Student: The target is a gene transfer agent family protein from Robiginitomaculum sp.

Target sequence: MNGYQKGDVAIKIEGRNYRLRLTLGSLAEIEERLDVKGPLALAEKIRSFGAKNRSNSEALTLLECLMCVAGHKGDVSVPHMVRRAKPMDYMPAIATLFEETFS

Starting antibody Fv: VH: EVHLLESGGNLVQPGGSLRLSCAASGFTNGFSIESWVRQAPGKGLEWVSGVYLFFEFTDYADAVKGRFTITRDNSKNTLYLQMNSLRAEDTAIYYCAKDVLEKNITFTESWGQGTLVTVSS VL: DIQMTQSPSSLSASVGDRVTITCQASQDEDKSRAWYQQKPGKAPELRIYDTSTLQTGVPSRFSGSGSGTDFTFTISSLQPEDIATYYCQQSGFVVSTFGPGTKVDIK

Computed backbone of the complex, before any changes:
Amino acid sequence: MNGYQKGDVAIKIEGRNYRLRLTLGSLAEIEERLDVKGPLALAEKIRSFGAKNRSNSEALTLLECLMCVAGHKGDVSVPHMVRRAKPMDYMPAIATLFEETFS
Amino acid sequence: EVHLLESGGNLVQPGGSLRLSCAASGFTNGFSIESWVRQAPGKGLEWVSGVYLFFEFTDYADAVKGRFTITRDNSKNTLYLQMNSLRAEDTAIYYCAKDVLEKNITFTESWGQGTLVTVSS
Amino acid sequence: DIQMTQSPSSLSASVGDRVTITCQASQDEDKSRAWYQQKPGKAPELRIYDTSTLQTGVPSRFSGSGSGTDFTFTISSLQPEDIATYYCQQSGFVVSTFGPGTKVDIK
């Protein structure tokens, strides 16, 4: 897989392979896209994805952000593939990424 | 090493309520998944509910949605299961379990010894 | 919802026999697979995770394999202490599903 870095997490959306990445330098952009300030507010926002009335669009926004950090920015297939994703299917990968970044 | 100890199992009537506790001793990772798994007499294992601690994501088996609530008191390192509107089919040994998430892989690493809930009509 | 099956539901074998238990999931969703041993009156104990990885301290006679929807648990040489019921598990994030179990006895 071209472009992989240590700490990346691989995912598969409808048979295609993608990478997720989180860096401390990327947190500000993620916080802006999700309209939160600081890592505690980000964690609270992500917690809301498990609520009965959750917003799937915010969960998909997070997924897309992590793909862009991993080098998929400008890949025209990404917005299309993200819309086809079921966000809860990728929560283990997202949780792994946050655990590796903040532990 | 984590040791899990359940308590609160009892005999209750249908429609009653009960709260189970699971005290954990030893190191607890804020990136863990904690869960309740039950086993009716002579039957197999059935997952009931779980929570991922860092994001506090919770979910429930269809059979218990709306009746059971999983919560955690981090200051006491204790997991709870509030069970309301109990039915005879809820009769089981209830195990507390701690799951590990490693590299996108989840599995149940530790189990308590279980606490018996009997719902008799 | 994911449904899990296991075969056989029970078996009897002699000490030293190779024992194979299979587990099928209703869908291939790239989820974690594990195998647990439960002895009578005891809590379950992990034996295999991530399809084929032995938990620390598990004897090398235990093994796991599989891909897609089909997964296999094998005891290469059955020992008396292996009498138990064995469960497969498929885990998503916080949700998991267990197979119905396979009871293993000695002839």

All structures and binding effects here are computed, not measured.

Does H:F57W + H:T58I + H:L101R + L:G92Y weaken or strengthen the binder's grip?

Tutor: It strengthens the predicted grip greatly, making this variant the incumbent. Numbering is sequential along each chain; H: and L: mark the binder's heavy and light chains, and target residues have no prefix.

H:Trp57 keeps the phenylalanine's packing against Gly50 and Met91 and adds hydrogen bonds to the Ile46 and Arg47 backbone. Where leucine rested on Ala95, H:Arg101 forms a salt bridge with Glu99 and hydrogen bonds to Thr96 and the Pro92 backbone. L:Tyr92 covers Pro92, which glycine only grazed, while H:Ile58 makes no lasting contact. No single swap can take the credit.

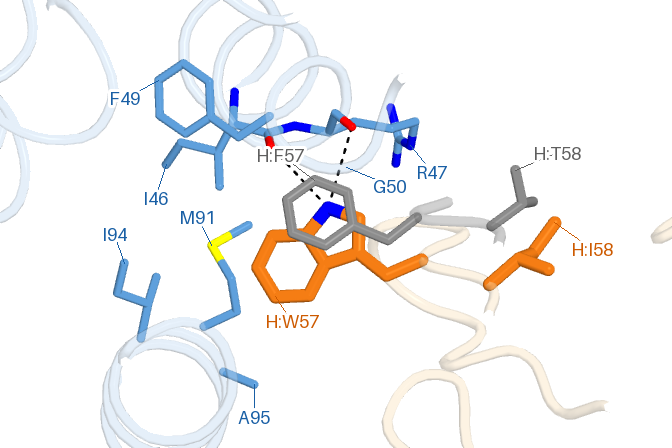
H:F57W and H:T58I near target Ile46, Arg47, Gly50 and Met91, with old side chains gray, new ones orange and target residues blue. Each close-up shows one of several predicted models, with close polar atoms joined by dashes; the text counts only contacts that most of the models share.

Student: Is H:F31W + H:Y52K + H:F55E bad news for binding?

Tutor: Yes, very bad news in the prediction, which finds no reliable bound arrangement. In the incumbent, H:Phe31 lies against Glu99 and Ser103, H:Tyr52 against Ala95, and H:Phe55 against Ile46 and Phe98. Placing charges on those last two nonpolar patches is plausibly costly.

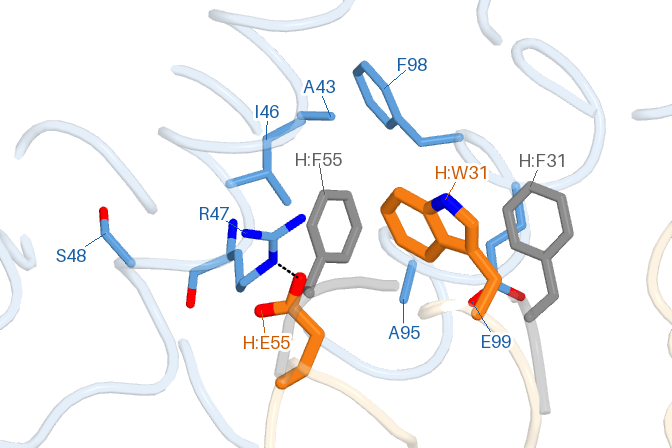
H:F31W and H:F55E with target Ile46, Arg47, Phe98 and Glu99.

Student: How does H:Y52W + H:F55M + L:F93L affect recognition of the target?

Tutor: Predicted recognition suffers badly, and the binder's placement becomes uncertain. The swaps remove the H:Tyr52 hydroxyl, suited to bonding with Glu99, and the rings facing Phe98 and Pro92. Hydrophobic character alone seems insufficient.

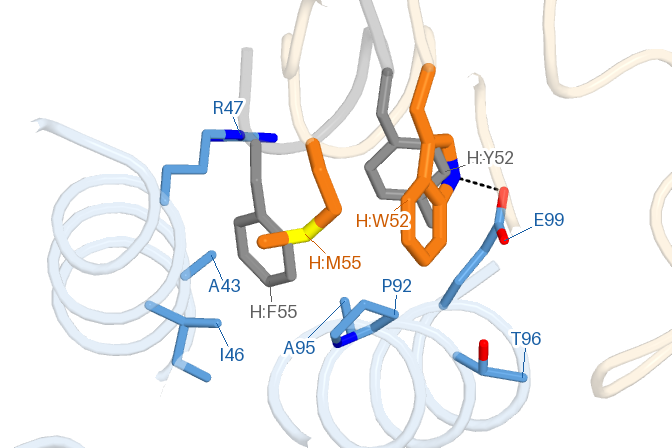
H:F55M and H:Y52W with target Ile46, Ala95 and Glu99.

Student: Up, down, or flat: binding after H:Y52D + H:N104G?

Tutor: Far down, as modelled, with no dependable complex. Aspartate may repel Glu99, the tyrosine's former partner, and glycine lacks the side chain that H:Asn104 offers Thr96.

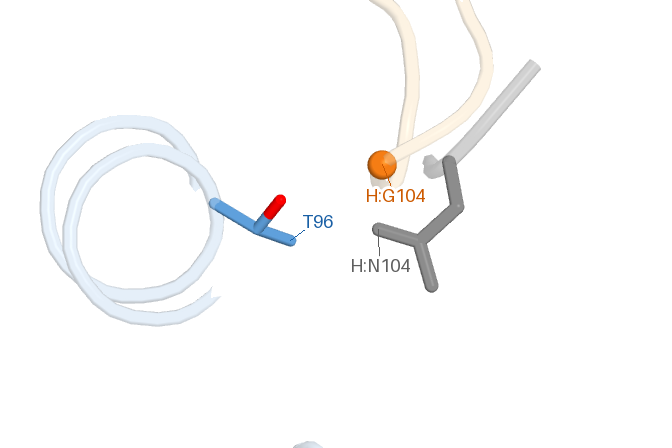
H:N104G beside target Thr96.

Student: Would H:E56G + H:E102L hurt how the binder sticks?

Tutor: No, it is predicted to help, and both swaps enter the incumbent. H:Gly56 gives up the glutamate's packing against Arg47, and position H:102 has no stable contact before or after. The contacts don't explain the gain.

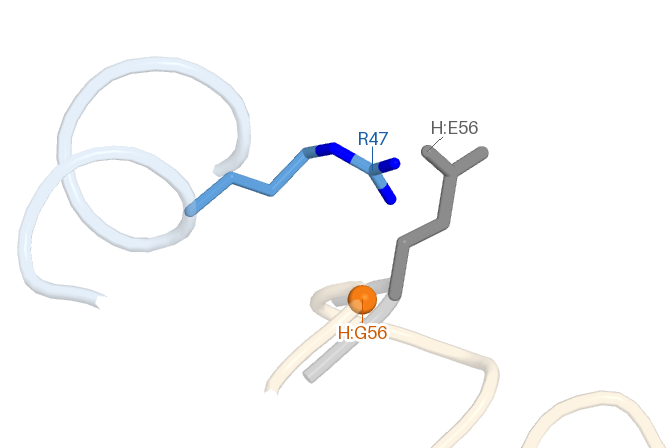
H:E56G beside target Arg47.

Student: Does H:L53M + H:G56D + L:F93W weaken or strengthen the grip?

Tutor: It weakens the computed grip sharply, despite a new salt bridge from H:Asp56 to Arg47. L:Trp93 keeps Pro92 and Ala95 but loses the phenylalanine's contacts with Met88 and Met91, and neighbouring L:Tyr92 also releases Met88. The larger ring may fit poorly. Position H:53 still has no regular partner.

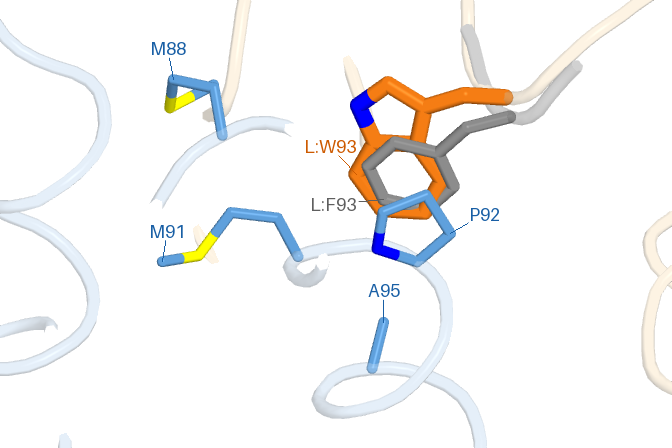
L:F93W with target Met88, Met91, Pro92 and Ala95.

Student: Is H:Y52N + H:F55Y + H:G56P + L:F93I bad news?

Tutor: Yes, predicted binding is far worse, with no trustworthy structure to inspect. The H:Tyr52 and L:Phe93 rings that met Ala95 are gone, position H:55 brings a hydroxyl to a largely nonpolar site, and proline restricts the loop. Any of these could contribute.

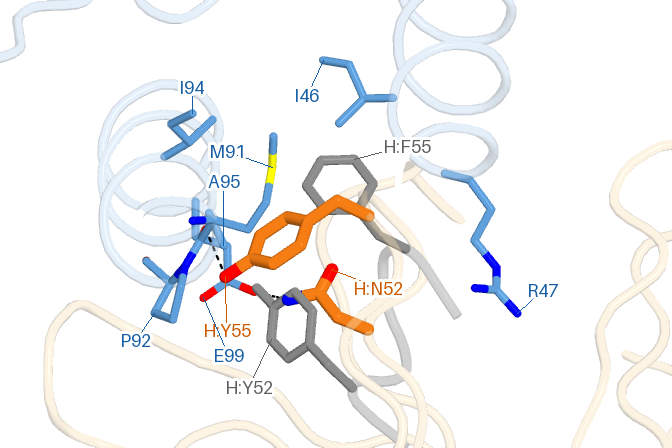
H:F55Y and H:Y52N with target Ile46, Met91, Ala95 and Glu99.

Student: What does H:Y52L + H:W57F + L:F93W do to recognition?

Tutor: It suffers heavily in the prediction, and no clear binding mode emerges. Leucine cannot reproduce the bond from H:Tyr52 to Glu99, position H:57 offers Ile46 and Ile94 a smaller ring, and L:Trp93 may again sit poorly beside Met88 and Met91.

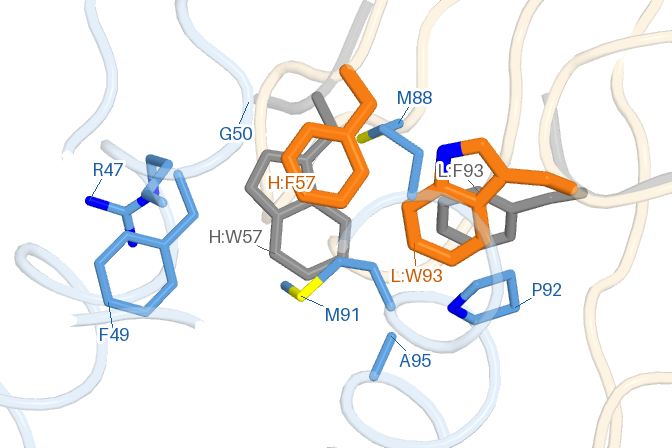
H:W57F and L:F93W with target Gly50, Met88, Met91 and Pro92.

Student: Up, down, or flat after H:W57F + H:R101L + L:Y92P?

Tutor: Predicted binding goes steeply down. H:Phe57 retains Gly50 and Met91 but loses Ile46 and Ile94. H:Leu101 trades the arginine's polar bonds for packing against Pro92 and Ala95, while L:Pro92 loses the tyrosine's hold on Met88. H:Tyr52 also stops bonding to Glu99, so the damage may be cumulative.

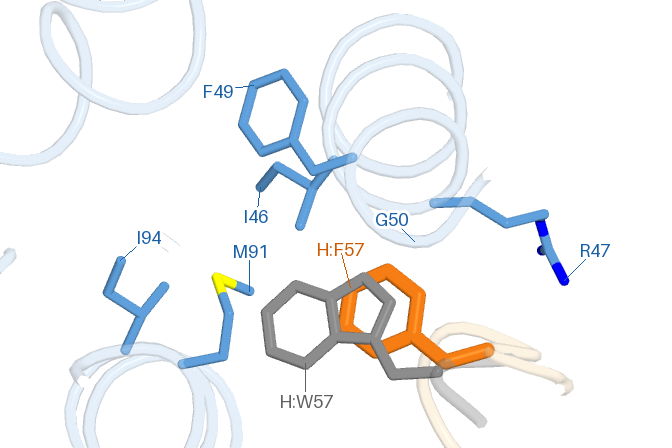
H:W57F with target Ile46, Gly50, Met91 and Ile94.

Student: Would H:F31Y + H:Y52K + H:R101K + L:Y92H hurt binding?

Tutor: Yes, it is predicted to hurt severely, leaving the complex unresolved. H:Lys101 keeps the charge but lacks the branched group with which arginine can span Pro92, Thr96 and Glu99. The tyrosines facing Ala95 and Met88 also go, so the cause is unclear.

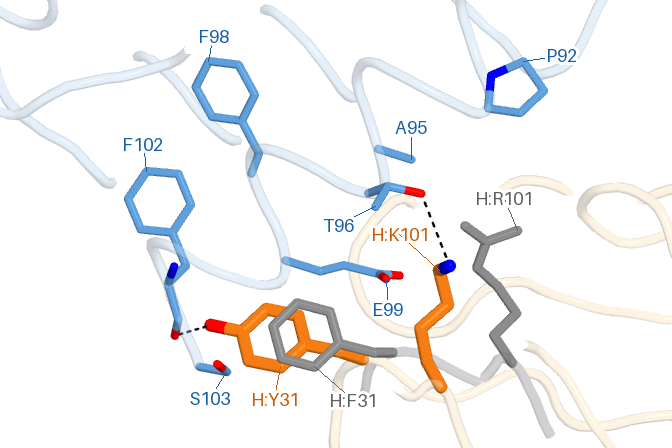
H:R101K and H:F31Y with target Pro92, Thr96, Glu99 and Ser103.

Student: Does H:F54L + H:N104G + L:V95I weaken or strengthen the grip?

Tutor: It strengthens the modelled grip, and this variant becomes the incumbent. H:Leu54 keeps its Phe98 contact and backbone bond to Arg47 while adding Ala43. H:Gly104 gives up the Thr96 hydrogen bond, and L:Ile95 just brushes Met88.

Nearby, H:Phe31 gains Phe98, H:Phe55 gains Met91 and the H:Leu53 backbone bonds to Arg47, while H:Trp57 leaves Ile46. The benefit may come from the loops settling differently.

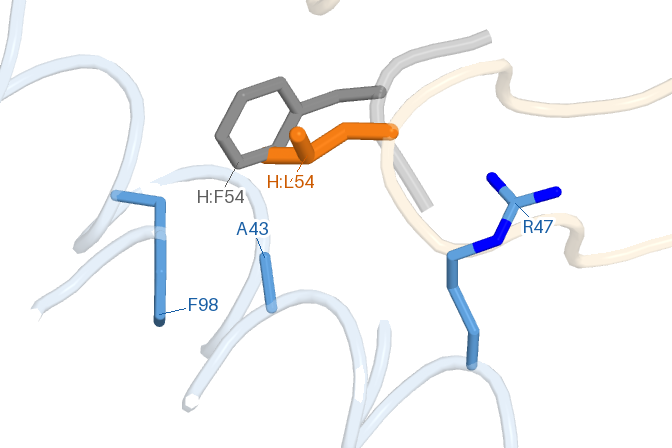
H:F54L with target Ala43, Arg47 and Phe98.

Student: Is H:W57E + H:G104Q bad news?

Tutor: Yes, a large loss is predicted. H:Trp57 spans Lys52, Pro87, Met88 and Met91, whereas glutamate reaches only Met91, and its charge probably suits this greasy patch poorly. L:Tyr92 loses Met88 too. H:Gln104 gains packing against Thr96, without rescuing the variant.

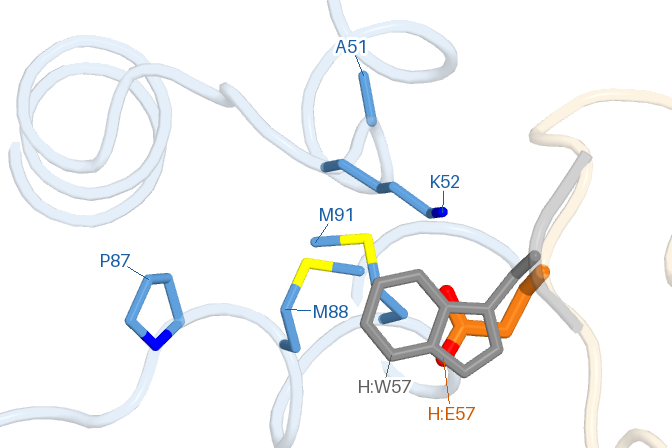
H:W57E with target Lys52, Pro87, Met88 and Met91.

Student: How does recognition fare with H:F31V + H:L54T + H:R101Y + L:D30N?

Tutor: It is expected to suffer greatly. H:Val31 keeps Glu99 but loses Phe98, Phe102 and Ser103, and H:Thr54 loses Ala43 and Phe98. H:Tyr101 preserves the hydrogen bonds to Pro92 and Thr96 but not the salt bridge, and position L:30 remains uninvolved. Reduced coverage of Phe98 is a plausible contributor.

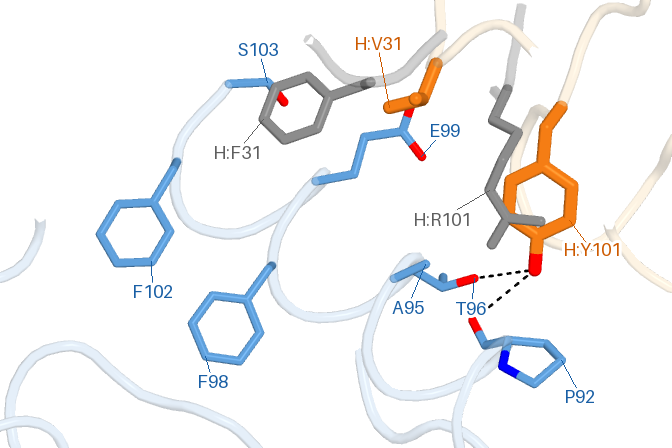
H:R101Y and H:F31V with target Thr96, Phe98, Glu99 and Phe102.

Student: Up, down, or flat after H:L54F + H:W57F + H:R101L + H:G104Q?

Tutor: Far down, by prediction. H:Phe54 keeps the leucine's partners, H:Phe57 trades Lys52 and Pro87 for Gly50, and H:Gln104 only skims the target. H:Leu101 rests on Ala95 without the arginine's polar bonds, and H:Tyr52 loses its bond to Glu99. No one swap can be blamed.

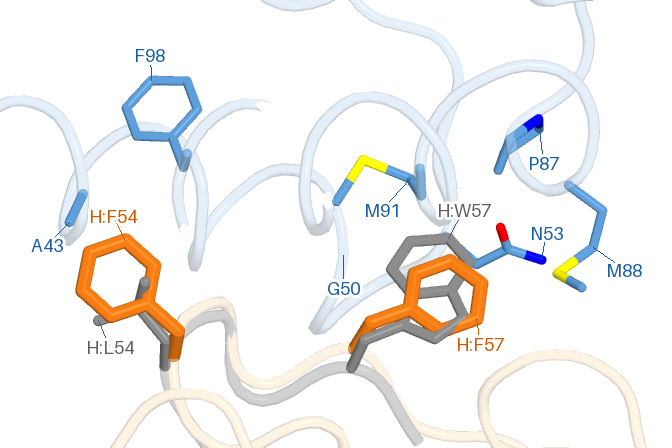
H:W57F and H:L54F with target Ala43, Gly50, Met88, Met91 and Phe98.

Student: Would H:W57F + H:G104Q + H:F107Y hurt how it sticks?

Tutor: No, the prediction shows no real effect, so the incumbent stays. H:Phe57 loses Lys52 but still covers Pro87, Met88 and Met91, suggesting that a smaller aromatic ring can serve. H:Gln104 leans on Thr96, and neither residue at H:107 engages the target.

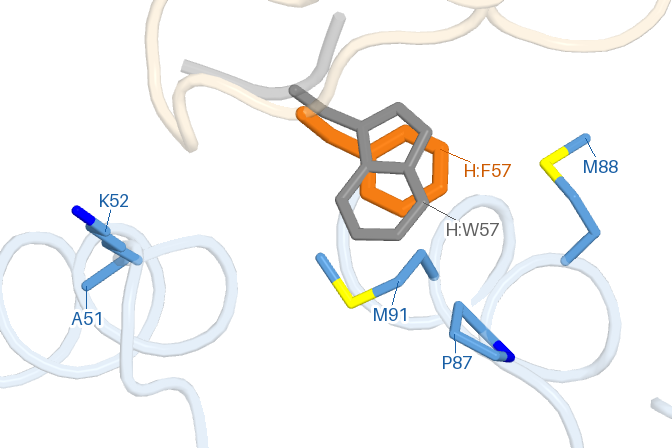
H:W57F with target Lys52, Pro87, Met88 and Met91.

Student: Does H:W57Y + H:R101L weaken or strengthen the grip?

Tutor: Neither: the predicted grip is essentially unchanged, and the incumbent stands. H:Tyr57 covers Pro87, Met88 and Met91. H:Leu101 exchanges the salt bridge and hydrogen bonds for packing against Ala95, while the H:Lys103 backbone picks up Glu99. Arginine is thus dispensable here, and the earlier losses with leucine probably depend on the accompanying swaps.

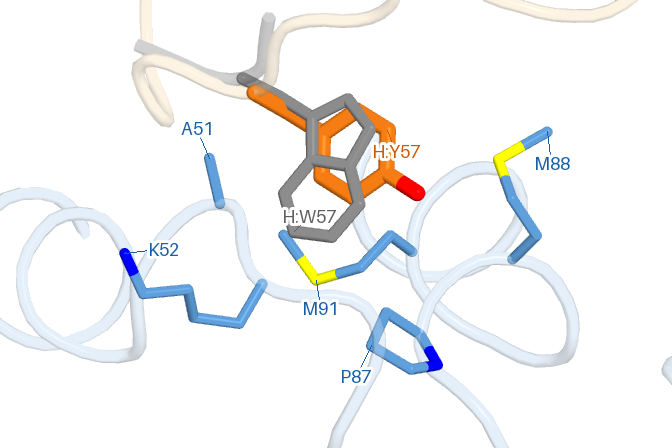
H:W57Y with target Lys52, Pro87, Met88 and Met91.

Student: Is H:W57K + H:R101F bad news?

Tutor: Yes, computed binding falls a long way, and the binder finds no convincing placement. Lysine puts a charge where a ring covered Met88 and Met91. Phenylalanine cannot make the arginine's polar bonds and may be harder to accommodate than leucine.

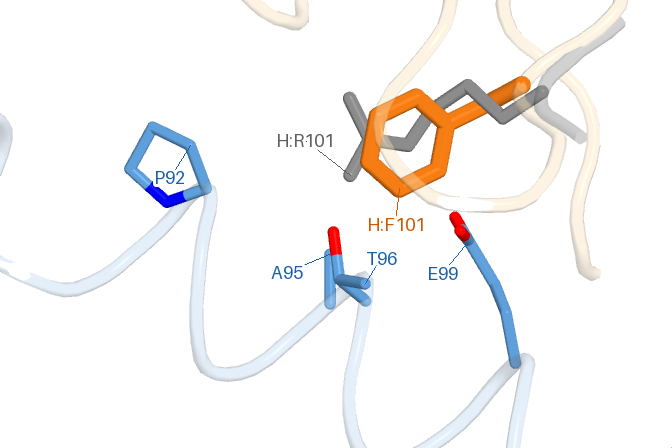
H:R101F laid onto the incumbent's pose, with target Pro92, Ala95, Thr96 and Glu99.

Student: What is the effect of H:F31I + H:F55L + H:G56M on recognition?

Tutor: Predicted recognition suffers badly. H:Ile31 retains only Glu99. H:Leu55 keeps Ile46 and Ala95 but loses Ala43, Met91, Ile94 and Phe98. H:Met56, like glycine, hardly meets Arg47. The smaller aliphatic side chains apparently cannot cover what the rings did.

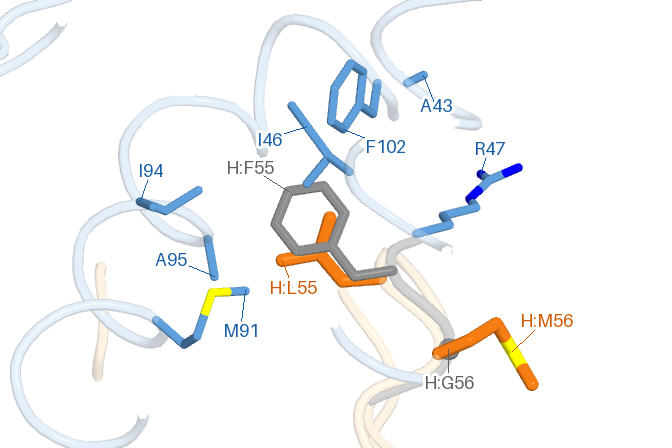
H:F55L and H:G56M with target Ala43, Ile46, Arg47, Met91 and Ala95.

Student: Which design is best overall?

Tutor: The incumbent carrying H:F54L + H:E56G + H:F57W + H:T58I + H:L101R + H:E102L + H:N104G + L:G92Y + L:V95I. It is predicted to bind far better than the start, with a confidently modelled interface.

Its sequence: VH: EVHLLESGGNLVQPGGSLRLSCAASGFTNGFSIESWVRQAPGKGLEWVSGVYLLFGWIDYADAVKGRFTITRDNSKNTLYLQMNSLRAEDTAIYYCAKDVRLKGITFTESWGQGTLVTVSS VL: DIQMTQSPSSLSASVGDRVTITCQASQDEDKSRAWYQQKPGKAPELRIYDTSTLQTGVPSRFSGSGSGTDFTFTISSLQPEDIATYYCQQSYFVISTFGPGTKVDIK

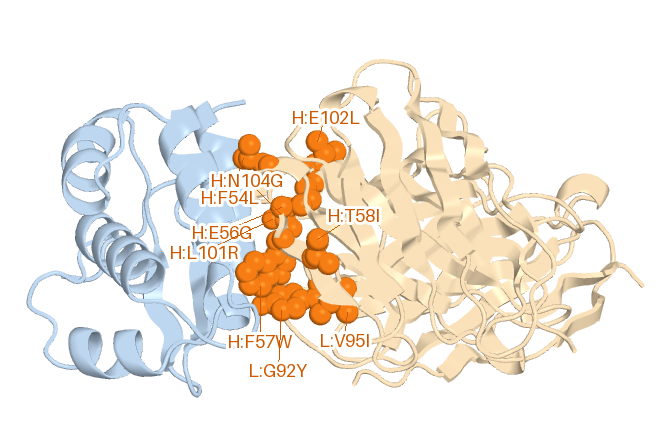
The whole final complex, with the target pale blue, the binder pale orange and side chains that differ from the start as orange spheres.

Student: What does this target want from a binder?

Tutor: The predictions favor broad, mostly aromatic coverage of its helices. H:Phe55 sits among Ile46, Met91, Ile94 and Phe98, with H:Phe31 and H:Leu54 also covering Phe98. L:Tyr92 and L:Phe93 hold Met88 and Pro92. Position H:57 wants a ring over Pro87, Met88 and Met91: tryptophan, or in some combinations phenylalanine or tyrosine.

At Glu99, the predictions favor H:Tyr52. Every variant replacing it loses a reliable complex, although it never changes alone. H:Arg101 complements Glu99 and Thr96, but leucine is tolerated alongside H:Tyr57. Glycine suffices at H:56 and H:104.

They disfavor charges at H:52, H:55 and H:57, smaller aliphatic side chains at H:31 and H:55, and replacing L:Phe93. Each preference is inferred from swaps made in combination.